# Tuning a minibinder against a CGNR zinc finger protein

The target is a bacterial zinc finger CGNR domain-containing protein: MPKSKGVNSNQESRRLCLEFVNTLLWHASEHPEETLHSYADLVTWAQGVRLISNRAAQELLRDAVDQPAEASRVLKRATALREAIYRIFVALIHEKSPAEADLAELNNTLTKMPRGARIVKTAKGFAWNWDVDEDALDSLIWPIALSAAELLISEKCKRVGQCADNRGCGWLFLDNSKNRSRRWCDIKDCGNRAKQRRHYERTRRHT

The starting binder has 73 residues: SLLKRFNSMVDNQNYEVAESIFQLLLLLLSSDDDDDDDDKEFFKKYFSKEDKKDFKKNIKKYKKKLEKLFKKQ

The site is a mostly helical face of the target. The binder's helix 2 lays L24 against target Q58, L61 and R62, with L27, I21 and V17 extending the contact along A57, V65 and P68. Around the edges, binder R5 pairs with target D66, binder D39 with target R55, and binder F70 meets target H37.

All structures and binding effects here are computed predictions, not experimental findings. Every change is to the binder, and each mutant is compared with its parent, the best design so far.

## Helix 2 and the loop at target H37

According to the structural model, E16S with S20K greatly decreases binding. In the parent, E16 hydrogen-bonds to target S72, and little S20 sits just within reach of target A40, L61, A64 and V65. The mutant has no reliable placement, but a lysine could crowd that nonpolar spot while serine falls short of S72.

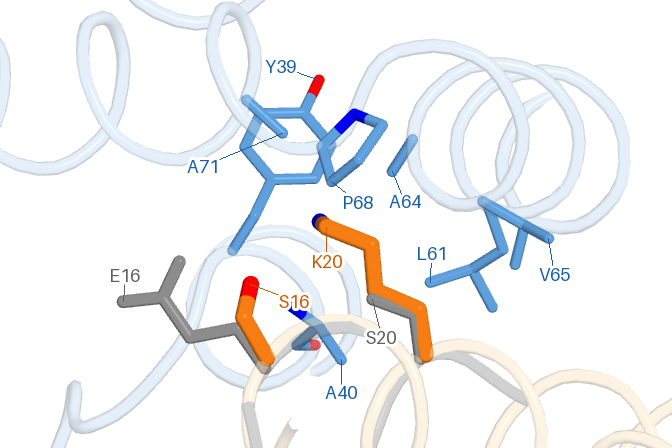
S20K and E16S laid onto the parent's pose near target L61, V65 and P68, with old side chains gray, new ones orange and target residues blue. Each close-up shows one of several predicted models, with close polar atoms joined by dashes; the text counts only contacts that most of the models share.

E16D, L24A and S31T together likely make a far looser binder, and the model cannot settle on a pose. Alanine removes most of the side chain that meets target Q58, L61 and R62, and aspartate shortens the reach toward target S72. S31 only grazes target Q58, so it seems the least likely cause.

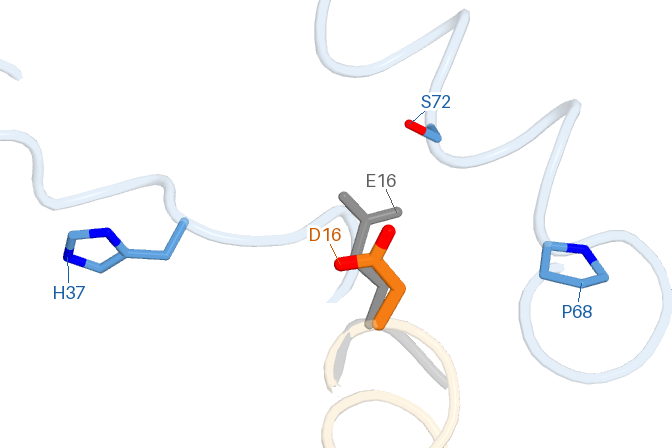
E16D laid onto the parent's pose, with target H37, P68 and S72.

When Y15Q, E16Q and S30Q are introduced, the modelled complex is weaker. Q16 stays near target S72 without the hydrogen bond, while positions 15 and 30 lose their faint contacts. F70 also leaves target H37, so several small losses may be adding up.

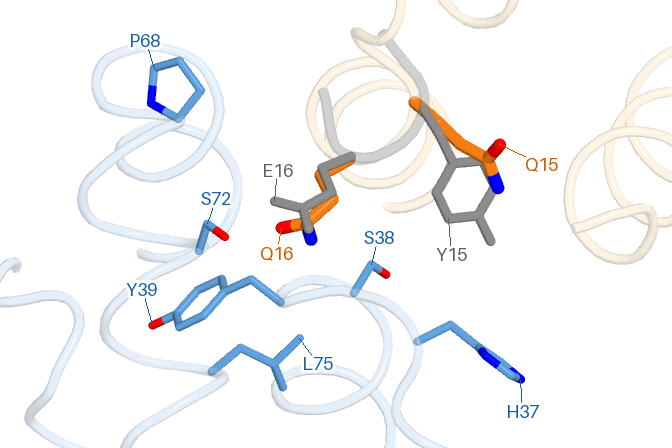
E16Q and Y15Q with target H37, S38 and S72.

Predicted affinity for the Y15F, F43Y mutant goes up. One ring loses a hydroxyl and the other gains one. F15 still brushes target S38, though no longer H37, and position 43 has no lasting target contact either way. The contacts don't explain the gain, but this mutant becomes the parent.

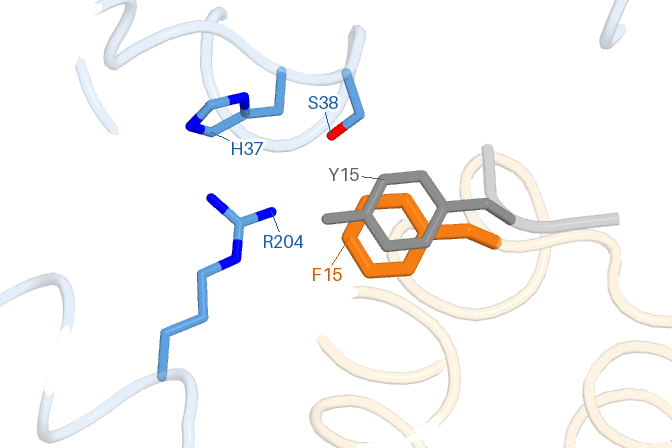
Y15F with target H37, S38 and R204.

## Helix 4 and the middle of helix 2

If E67K and F70K are introduced, binding is expected to weaken. K70 still lies against target H37 and even adds a hydrogen bond, while position 67 stays clear of the target. An aromatic ring may suit the histidine better, or the added positive charge may be unwelcome.

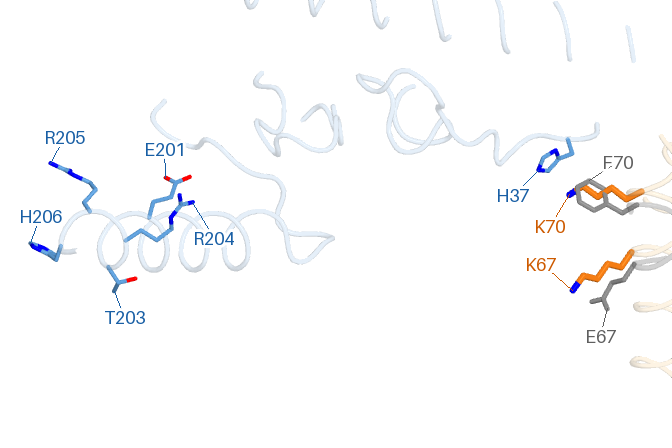
F70K and E67K with target H37, R204 and R205.

According to the structural model, combining F15G, L24Y and E67S sharply decreases binding, leaving no trustworthy pose. Tyrosine may be too bulky for leucine's place against target Q58, L61 and R62. Glycine also gives up the light touch on target S38 and could loosen helix 2.

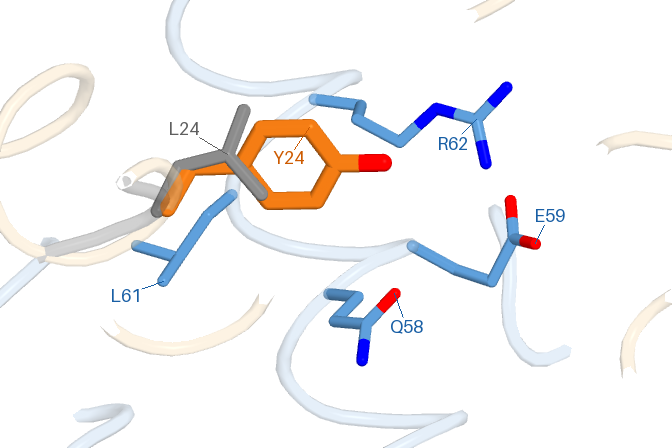
L24Y laid onto the parent's pose, with target Q58, L61 and R62.

E16S, L24K and F70M likely make a much looser binder, again without a clear pose. Lysine would put a positive charge beside target L61 and R62, a poor stand-in for leucine. The mutant also gives up the ring at target H37 and shortens E16, which in this parent only skims the target.

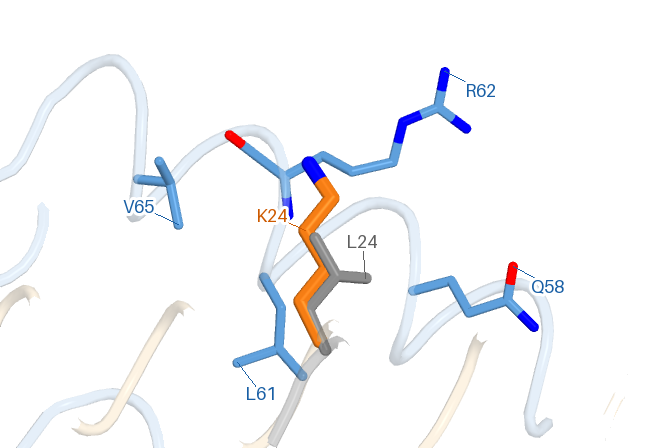
L24K laid onto the parent's pose, with target Q58, L61, R62 and V65.

When E19K, L24R and E67K are introduced, the predicted complex is far weaker and its arrangement uncertain. The parent's E19 hydrogen-bonds to target S38 but sits near the like-charged target D41, so lysine looks reasonable there. Any benefit may be swamped by putting R24 next to target R62.

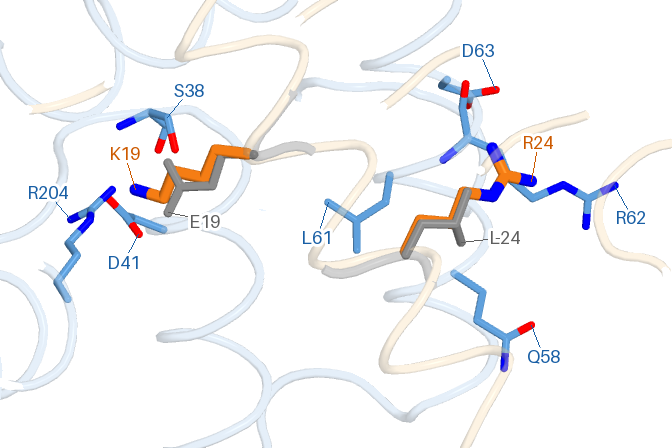
L24R and E19K laid onto the parent's pose, with target D41, L61 and R62.

## From target A40 to R62

Predicted affinity for the E19H, S30K, D38E mutant goes up. H19 keeps the hydrogen bond to target S38 and the contact with target A40, without holding a negative charge beside target D41. That relief is a plausible reason, since positions 30 and 38 make no stable target contact, though no mutant isolates it. Binder L28 loses its contact with target Q58, and all three changes pass into the new parent.

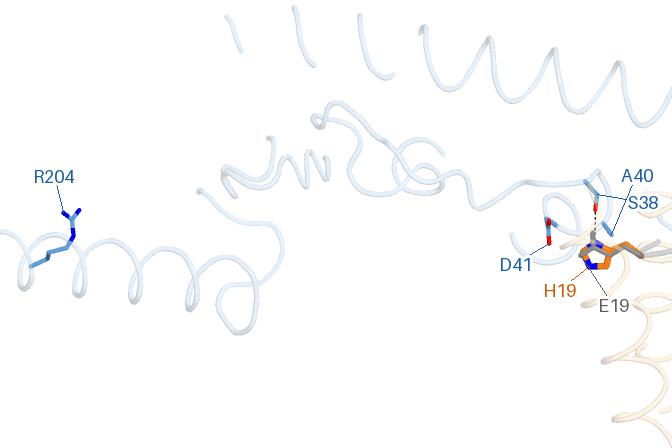
E19H with target S38, A40 and D41.

If R5M, Q23N and F42D are introduced, binding is expected to weaken severely, with no dependable pose. Methionine cannot keep the salt bridge to target D66, and asparagine has less reach toward target L61. Aspartate might seem a match for target R62, but it removes the ring that rests against that arginine.

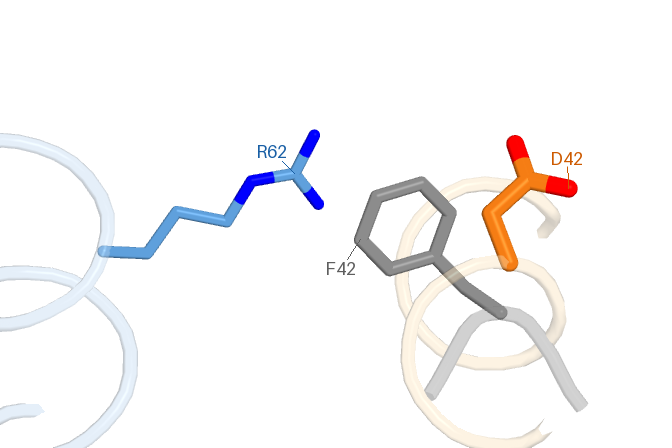
F42D laid onto the parent's pose, with target R62.

According to the structural model, L24F with L27I greatly decreases binding. F24 keeps leucine's partners and adds target V65, while I27 trades target Q47 for L61. Binder E16 even regains its hydrogen bond to target S72. These contacts don't account for the drop, though a rigid ring and a β-branched side chain may fit less comfortably than two leucines.

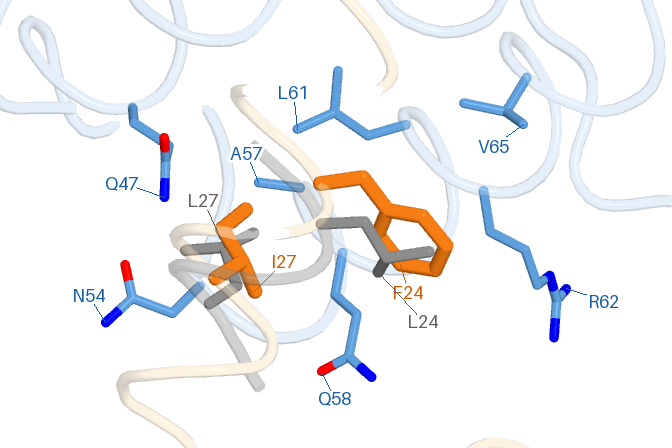
L27I and L24F with target Q47, Q58, L61 and V65.

## The acidic stretch facing target R55

D39V with Y46N likely makes a far looser binder. Valine ends the salt bridge to target R55, and elsewhere F42 leaves target R62 and F70 leaves target H37. Y46 has no sustained target contact, so it may help by holding the binder's helices in place.

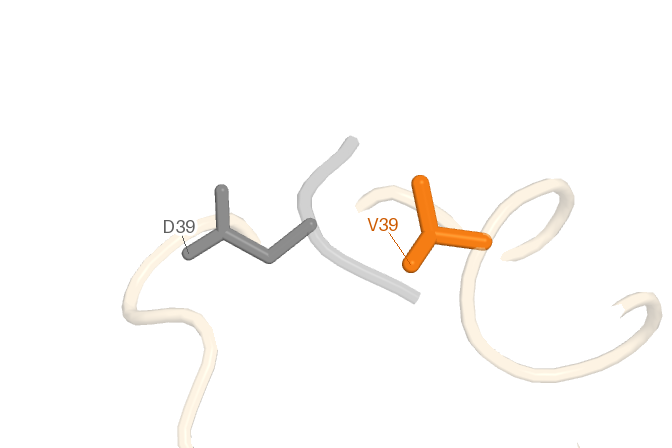
D39V with the parent laid onto the new pose, and no target residue close enough to draw.

When D37E and D39V are introduced, the modelled complex is about as tight as before, and the parent stays. V39 again loses target R55 and E37 makes no lasting contact, but binder E38 now forms the salt bridge. A neighboring acid can apparently cover for D39, which suggests that the previous mutant suffers from Y46N or from lacking such a substitute.

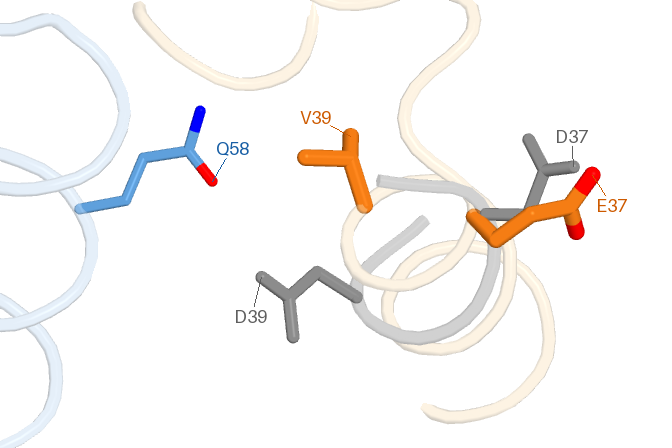
D39V and D37E with the parent laid onto the new pose, near target Q58.

Predicted affinity for the D36Q, F70T mutant goes down steeply. In the parent, the loop residue D36 also pairs with target R55, and neutral glutamine loses that link. The short T70 no longer reaches target H37. Either loss could matter, and new contacts from F15 and H19 to target S38 do not make up for them.

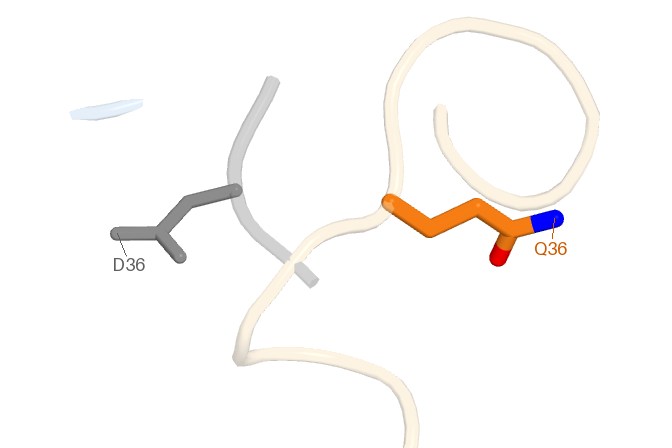
D36Q with the parent laid onto the new pose, and no target residue close enough to draw.

## The face around target L61 and V65

If E16D, S20R and F70P are introduced, binding is expected to weaken greatly, and no pose is convincing. Arginine would bring bulk and charge to the spot where serine grazes target L61 and V65. Aspartate also shortens the side chain now resting on target S38, and proline removes the ring at target H37 and may disturb helix 4.

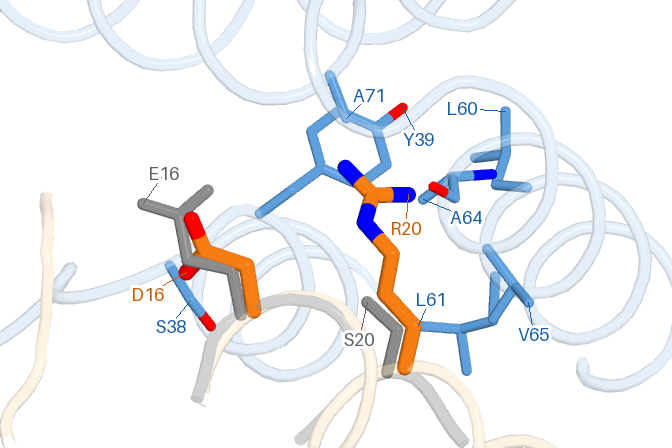
S20R and E16D laid onto the parent's pose, with target S38, L61, A64 and V65.

According to the structural model, the combination of R5K, S20K and L27F strongly decreases binding, leaving the placement unresolved. Lysine keeps the charge that R5 offers target D66, but F27 adds bulk against target Q47, A57 and Q58. Every mutant with a long, basic residue at position 20 fares this way, suggesting limited room, although each carries other changes.

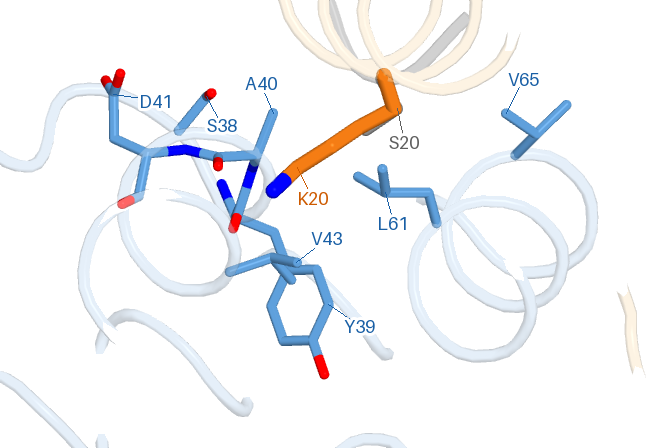
S20K laid onto the parent's pose, with target A40, L61 and V65.

## What this target wants

The best design carries Y15F, E19H, S30K, D38E and F43Y: SLLKRFNSMVDNQNFEVAHSIFQLLLLLLKSDDDDDDEDKEFYKKYFSKEDKKDFKKNIKKYKKKLEKLFKKQ

It is predicted to bind far better than the starting design, with a confidently modelled interface.

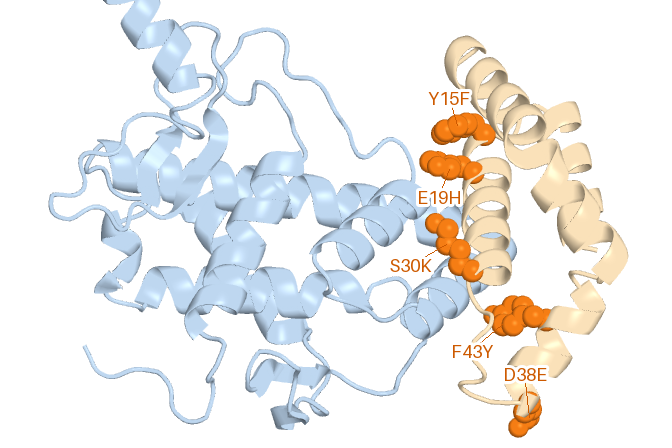
The final complex, with the target pale blue, the binder pale orange and side chains that differ from the start as orange spheres.

The predictions favor a nonpolar center on helix 2, with leucine at 24 against target Q58, L61 and R62, and leucine at 27 against target Q47, A57 and Q58. Every mutant replacing L24, whether with something smaller, aromatic or charged, fares far worse. I21 and V17, never varied, continue this surface over target V65 and P68. Position 20 seems to need a small side chain.

At the rim, the models favor histidine at 19, which hydrogen-bonds to target S38 without repelling target D41. They also favor keeping E16 by the target's S38 loop, R5 opposite target D66, acids around binder positions 36 to 39 for target R55, and phenylalanines at 42 and 70 against target R62 and H37.

Since changes always come in groups, these preferences are inferences. They argue against charge or extra bulk in the center, against leaving target R55 without an acidic partner, and against assuming that a residue off the interface, such as binder Y46, is free to change.